The starting design is a 118-residue nanobody modeled against a putative sulphur relay protein of the TusB/DsrH family from Vibrio. All structures here are computed, and every binding outcome is a prediction drawn from them, not a measurement.

Target sequence: MLHIIKTQSAIADAMSYVSDNDAILLVEDAVYVSNTEHSGFTHLSKSISQCYVLEADLNARGVVGFVNSNIQVVDFLGWVALTEQYQQSMTWE

Starting nanobody: ELQLVESGGGLVQAGGSLTVSCAASGRTFSTDDYGWSRQAPGKERELVAVILSDGGTDYADTVKGRFTISRDNAKNTLYLQMNSLKPEDTAMYYCAALVLGYEAESYWGQGTQVTVSG

Predicted structure:
């Protein structure tokens, strides 16, 4: 399953439903959590290899330089590819 | 179901300008993310520009300062204004949408050809 997380406050609940075969995509304000220094980052730690973050949302917020190096930065085409790879997706907000 | 139809492609001289359009039908335009991609002969498809539902935009480095993505929610239409065109901009231009509902769905148009001569 692809979990699309739109808000910082939704991170903890969304991550409680993530399995080993799932992917996590951080979009909108949730992109702030991709920074290791963010208080919510620890929710991602066990699943860090499954985590993606949208480049356009990082650039719009000026935070692309703060993304943890183990999180994959994807552009819009990469987001489209994720939605095609996973049979089901869920949006969290 | 969302349908995307591109138009406005054509032949233009290097240094010229062209606007391509993408008409969206079948759902509310303002809640979706949209982008333009392009594919030149013998090359892989590449992202050109994106406009997000919250109004955020981003551009490929190769088009920054020359291309502008915009949308008109009243007309359900996405635009790409292309200025200072180069022969390297010659490609099939595709509109794409990412729809966020209960699930994420992706949609593609069939493309419009832009050819830059000179």
């Amino acid at each position: 399953m692809l979990h699309i997380i739109k808000t910082q406050s939704a991170i903890a609940d969304a991550m409680s439903y993530v399995s080993d075969n799932d992917a996590i995509l951080l979009v909108e304000d949730a992109v702030y959590v991709s920074n290791t220094e963010h208080s919510g980052f620890t929710h991602l730690s066990k699943s860090i290899s499954q985590c993606y973050v949208l480049e356009a949302d990082l650039n719009a917020r000026g935070v692309v330089g703060f993304v943890n190096s183990n999180i994959q930065v994807v552009d819009f085409l990469g987001w489209v590819a994720l939605t095609e790879q996973y049979q089901q997706s869920m949006t969290w907000e | 179901e969302l349908q995307l139809v591109e138009s406005g492609g054509g032949l233009v001289q290097a240094g010229g300008s062209l606007t391509v359009s993408c008409a969206a039908s079948g759902r509310t335009f303002s809640t979706d993310d949209y982008g333009w991609s392009r594919q030149a002969p013998g090359k892989e498809r590449e992202l050109v520009a994106v406009i997000l539902s919250d109004g955020g935009t981003d551009y490929a480095d190769t088009v920054k300062g020359r291309f502008t993505i915009s949308r008109d929610n009243a007309k359900n239409t996405l635009y790409l204004q292309m200025n200072s065109l180069k022969p390297e901009d010659t490609a099939m231009y595709y509109c794409a949408a990412l729809v966020l509902g209960y699930e994420a769905e992706s949609y593609w148009g069939q493309g419009t050809q832009v050819t830059v001569s000179g």

Numbering runs sequentially along each chain, not by an antibody scheme, and residues belong to the nanobody unless marked as the target's.

The nanobody covers a hydrophobic helical patch formed by target Phe76, Leu77, Trp79 and Val80. It uses framework residues Ser37, Leu47 and Trp108, Val50 of CDR2, and Ala96, Leu98, Leu100 and Ser106 of CDR3. Beyond this patch, Leu52 and Asp58 meet target Ala56 and Asn59, while the Ala104 backbone hydrogen-bonds to target Ser89. Each variant is built on and compared with the template, the best design so far.

## Variant 1: D58V and A104L

With D58V and A104L, computed binding goes down. In the template, Asp58 hydrogen-bonds to target Asn59 but lies near the like charge of target Glu55. Valine would remove the bond along with the repulsion, and leucine might crowd the backbone contact at 104. The variant has no reliable pose to test either idea.

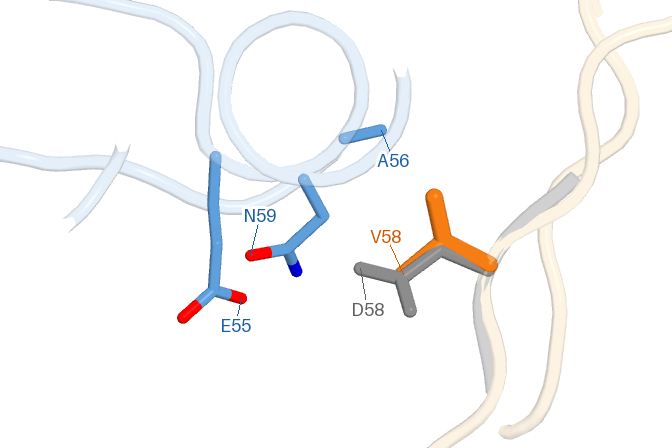
D58V overlaid on the template's pose near target Glu55 and Asn59, with the old side chain gray, the new one orange and target residues blue. These views use one predicted model apiece and draw its polar contacts as dashes; the discussion ignores those that don't recur across predictions.

## Variant 2: L52N

L52N is predicted to impair binding. Leu52 in CDR2 rests against target Ala56, and a polar amide is probably a poorer partner for that methyl group, although the new complex is too uncertain to show it.

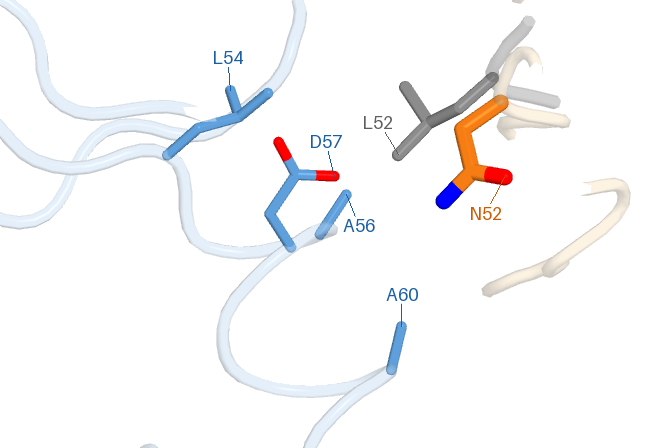
L52N beside target Leu54, Ala56, Asp57 and Ala60.

## Variant 3: Y34W and L98Y

Y34W with L98Y comes out behind in the prediction. Tyr34 in CDR1 only grazes target Phe76, whereas Leu98 nestles against target Phe76, Trp79 and Val80. Both replacements add bulk and may overfill the site, but no dependable pose emerges.

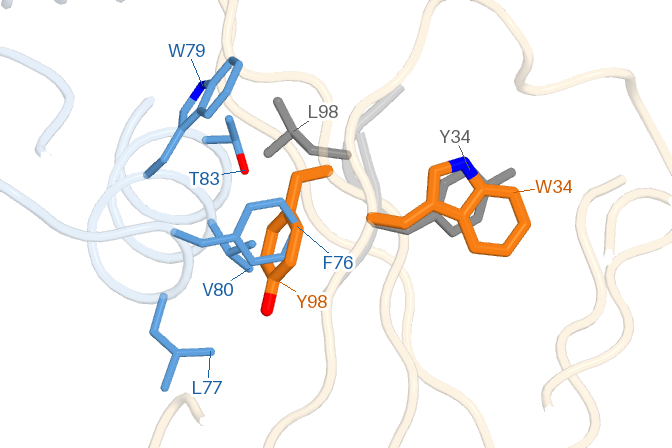
L98Y and Y34W on the template's pose, near target Phe76, Trp79 and Val80.

## Variant 4: A104S

Predicted affinity decreases with A104S. Ala104 bonds to target Ser89 through its backbone, which serine also has, so that contact does not explain the loss. The variant's own placement is unresolved.

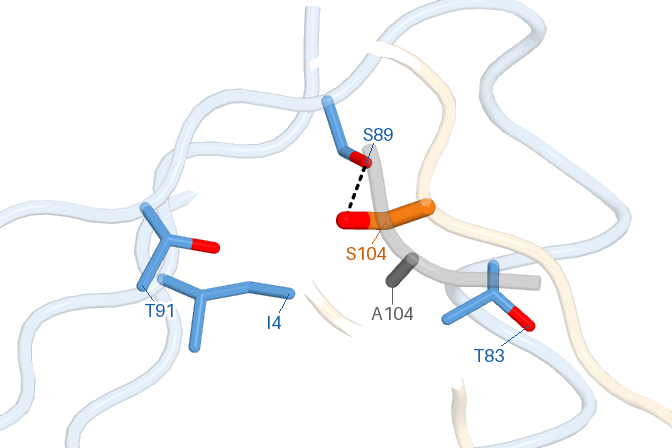
A104S among target Ile4, Thr83, Ser89 and Thr91.

## Variant 5: L100F and A104Y

Combining L100F and A104Y lowers computed binding. Leu100 lies against target Ile4 and Trp79, and Ala104 sits at a target strand. Two new rings may be more than this stretch of CDR3 can accommodate, though the model cannot place them with confidence.

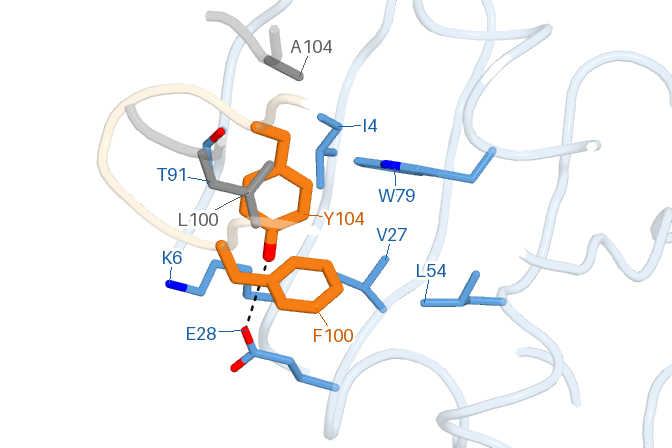
A104Y and L100F with target Ile4, Lys6, Trp79 and Thr91.

## Variant 6: D54Y and A97L

D54Y and A97L together are predicted to impair binding. Asp54 in CDR2 only brushes target Arg61, as Ala97 in CDR3 does target Phe76. These faint contacts offer no explanation, and the new ones are uncertain.

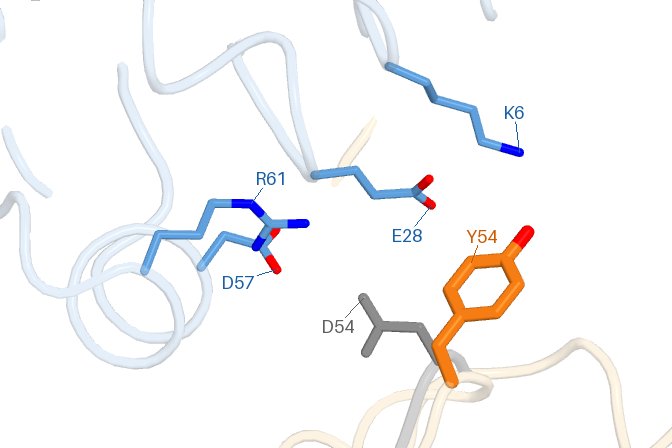
D54Y on the template's pose, near target Glu28, Asp57 and Arg61.

## Variant 7: A97R and A104G

The prediction puts A97R with A104G behind the template. Arginine brings a long, charged side chain close to target Phe76, and glycine may loosen the backbone that bonds to target Ser89. Without a trustworthy pose, either could be responsible.

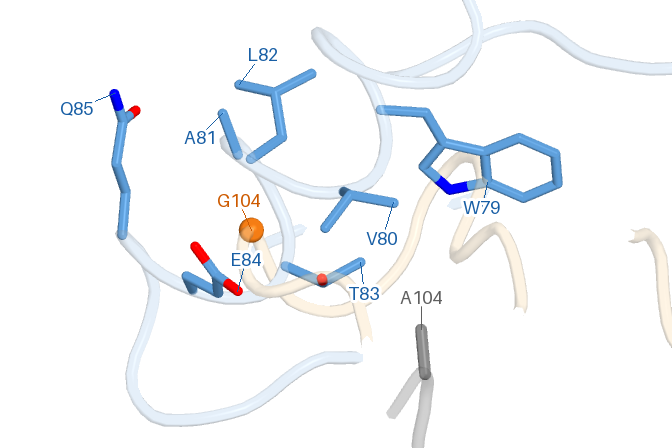
A104G on the template's pose, with target Trp79, Val80, Thr83 and Glu84.

## Variant 8: V50L and S106F

Computed binding falls with V50L and S106F. Val50 already touches target Phe76, and Ser106 touches target Val80. Larger side chains might push these surfaces apart, but the model settles on no clear arrangement. The starting design remains the template.

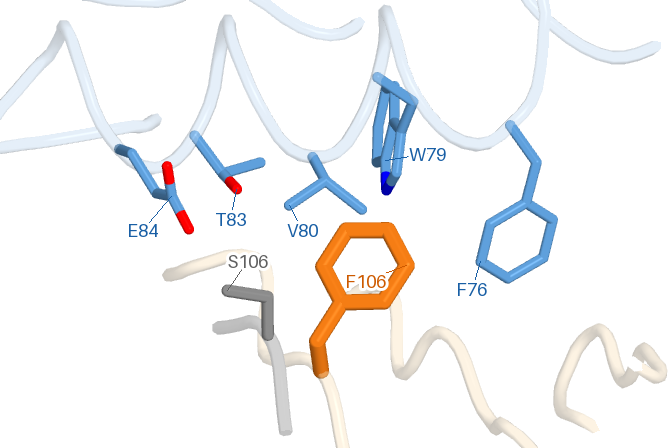
S106F near target Phe76, Val80 and Glu84.

## Variant 9: Y34V and E103N

Predicted affinity increases greatly with Y34V and E103N, and this variant becomes the template. Glu103 in CDR3 hardly reaches target Gln88 and Ser89, whereas Asn103 hydrogen-bonds to the backbone of target Ser89. Unlike a carboxylate, its amide can donate a hydrogen bond, which may suit this strand.

Val34, like the tyrosine it replaces, only skims target Phe76. Elsewhere, Asp33 now packs against that ring, and Trp108 gains a hydrogen bond to target Glu84. The interface seems to settle more closely, but neither substitution can take the credit alone.

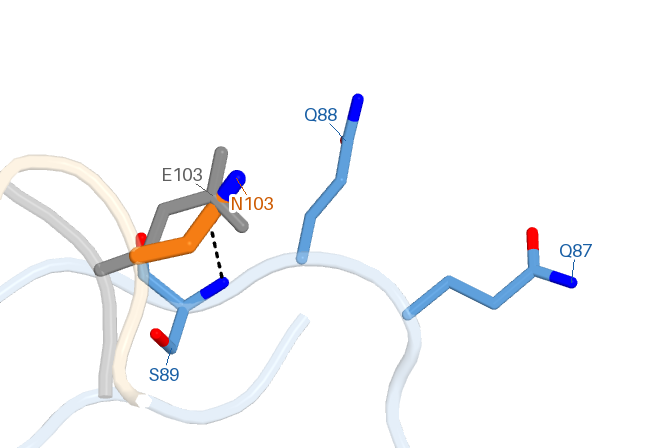
E103N beside target Gln87, Gln88 and Ser89.

## Variant 10: A97Y and L100N

With A97Y and L100N, computed binding drops steeply. Tyrosine may not fit where Ala97 approaches target Phe76, and asparagine would give up the hydrophobic contact of Leu100 with target Trp79. The new geometry is too doubtful to tell these apart.

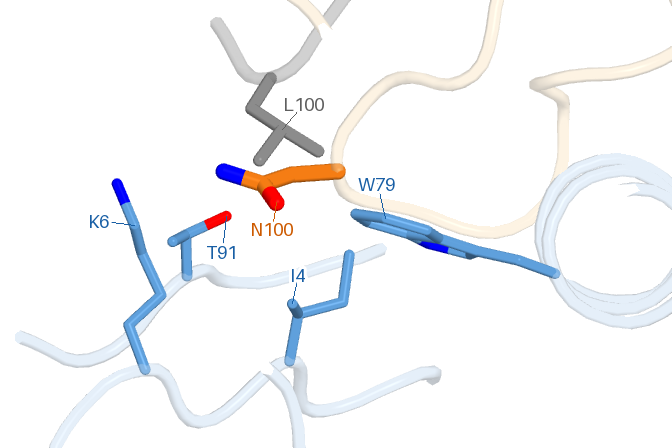
L100N on the template's pose, near target Ile4, Lys6 and Trp79.

## Variant 11: L52F and D58N

L52F plus D58N comes out far behind in the prediction. Both original residues touch target Ala56. Asparagine should ease the repulsion from target Glu55 and could still bond to target Asn59, yet no convincing pose results. The ring at 52 may fit poorly, or position 58 may need its carboxylate.

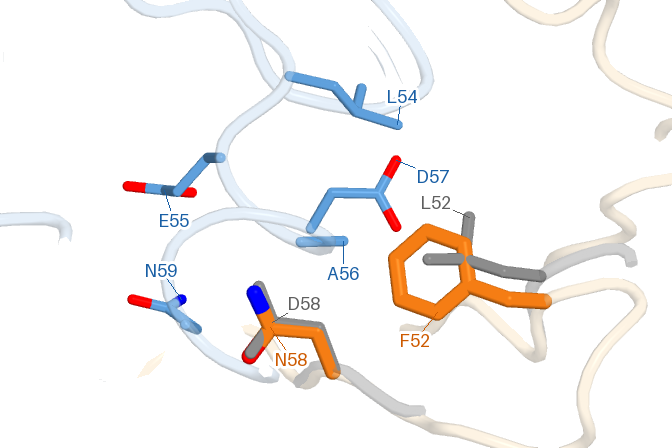
D58N and L52F on the template's pose, with target Glu55, Ala56 and Asn59.

## Variant 12: D58G and S106T

D58G and S106T are predicted to impair binding severely. In this template, Asp58 hydrogen-bonds to target Asn59 and Ser106 to target Glu84. Glycine cannot make the first side-chain bond, and threonine's extra methyl may disturb the second, though the variant cannot be positioned reliably.

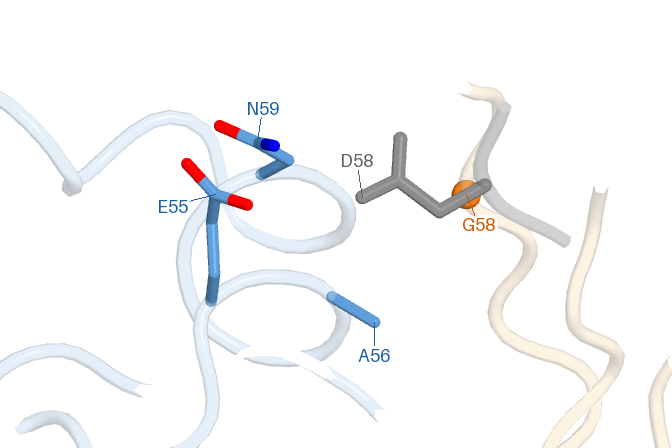
D58G near target Glu55, Ala56 and Asn59.

## Variant 13: L52Y and A97F

Predicted affinity decreases sharply with L52Y and A97F. Rings replace aliphatic side chains next to target Ala56 and Phe76, respectively. Crowding is plausible and fits the earlier variants that enlarge these positions, but there is no secure structure to confirm it.

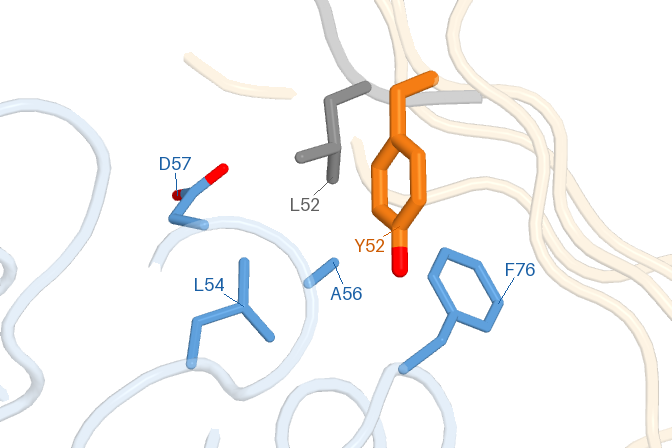
L52Y with target Leu54, Ala56, Asp57 and Phe76.

## Variant 14: L52R and N103Q

Computed binding goes down with L52R and N103Q. Gln103 keeps the bond to the backbone of target Ser89, but Arg52 makes only glancing contact with target Ala56, Asp57 and Ala60. Asp58 loses its bond to target Asn59, and Asp54 and Asp58 no longer sit close to target Asp57 and Glu55. CDR2 appears to loosen, which may cost more than the relief from repulsion returns.

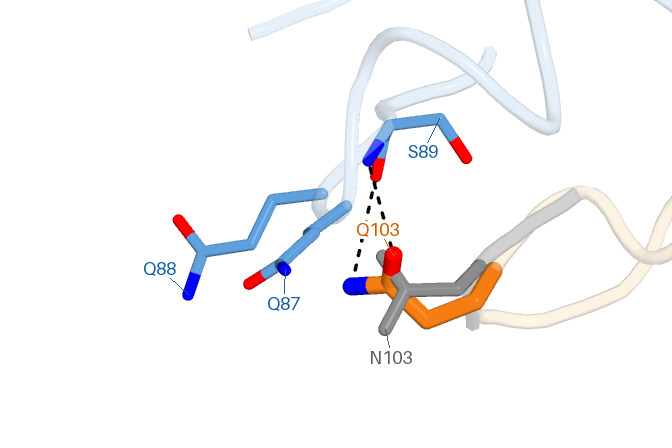
N103Q beside target Gln87, Gln88 and Ser89.

## Variant 15: D33T

D33T is predicted to improve binding and is carried forward. Both side chains at this CDR1 position lie against target Phe76 and Trp79. Threonine probably suits the rings better because it offers a methyl group and avoids burying a charge. Asp58 also gains packing against target Asn59.

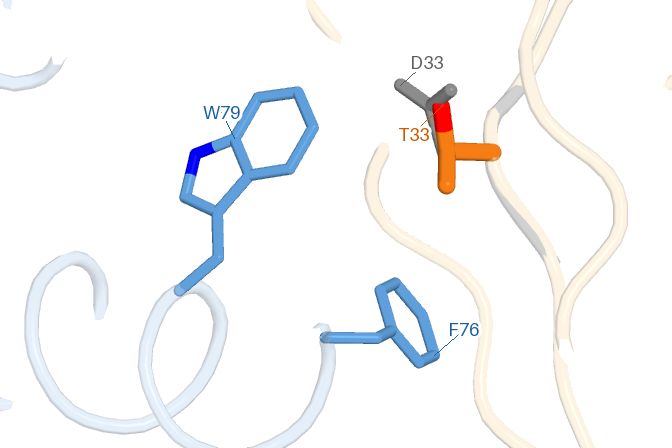
D33T with target Phe76 and Trp79.

## Variant 16: V50Q and D58T

V50Q with D58T falls far behind in the prediction. Gln50 still meets target Phe76, but brings a polar group to a nonpolar surface. Thr58 scarcely reaches target Ala56 and lacks the bond to target Asn59, while Ser106 loses its bond to target Glu84. Together these changes seem to outweigh removing the charge near target Glu55.

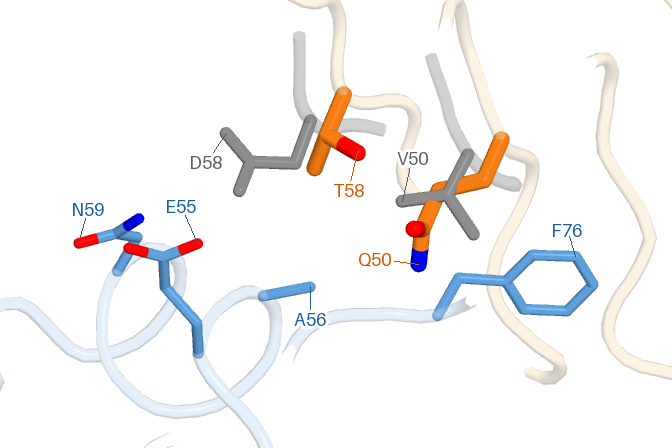
D58T and V50Q with target Glu55, Ala56, Asn59 and Phe76.

## Variant 17: L98I and Y102D

Computed binding goes up with L98I and Y102D, and both are kept. Ile98 covers target Phe76, Trp79 and Val80 as leucine does, and position 102 stays marginal to target Ser89. Leu100 loses its packing against target Trp79, and Ser106 its bond to target Glu84. Isoleucine's branching may fit the patch better, but the contacts do not explain the gain.

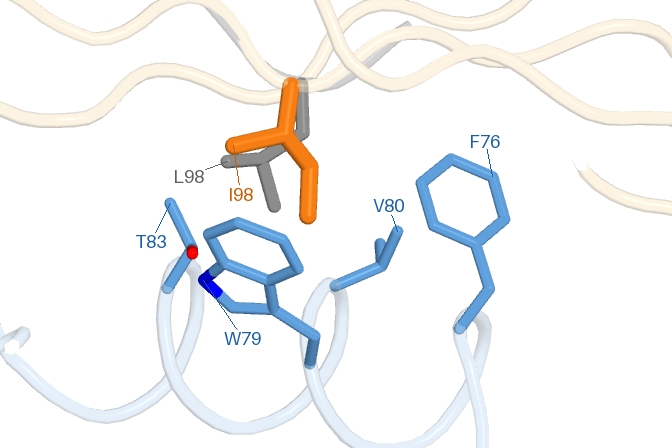
L98I against target Phe76, Trp79, Val80 and Thr83.

## What the predictions favor

The best design overall is variant 17, which carries D33T, Y34V, L98I, Y102D and E103N. Its interface is confidently modeled, and its predicted binding is far better than the start's.

Final nanobody: ELQLVESGGGLVQAGGSLTVSCAASGRTFSTDTVGWSRQAPGKERELVAVILSDGGTDYADTVKGRFTISRDNAKNTLYLQMNSLKPEDTAMYYCAAIVLGDNAESYWGQGTQVTVSG

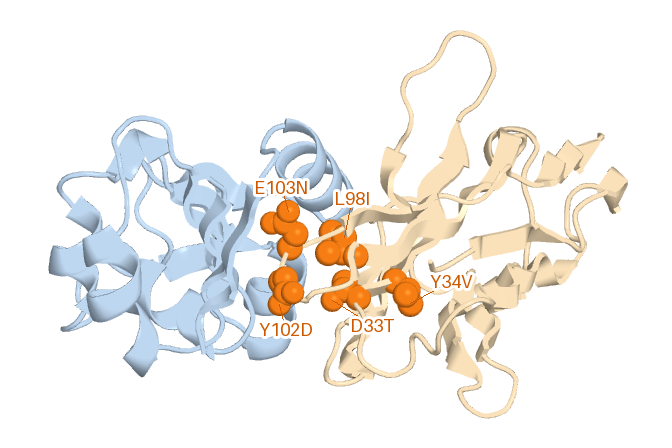
The final complex, with the target pale blue, the nanobody pale orange and side chains that differ from the start as orange spheres.

The predictions favor compact, uncharged side chains over target Phe76, Leu77, Trp79 and Val80. Thr33, Val50, Ala96, Ile98 and Ser106 provide them, supported by framework Ser37, Leu47 and Trp108. Threonine in place of aspartate at 33 is the only gain traced to a single substitution.

Around that core, the models favor hydrogen bonds: Asn103 to the backbone of target Gln87 and Ser89, the Ala104 backbone to target Ser89, Ser53 to target Glu28, and Trp108 to target Glu84. They also favor keeping aliphatic Leu52 against target Ala56, and Asp58 bonded to target Asn59 despite the nearby like charge.

The changes to avoid are new aromatic bulk at the interface, larger residues at 97, and replacement of Leu52, Asp58 or Ala104. Every such variant tried loses predicted affinity, although only L52N and A104S show the cost in isolation.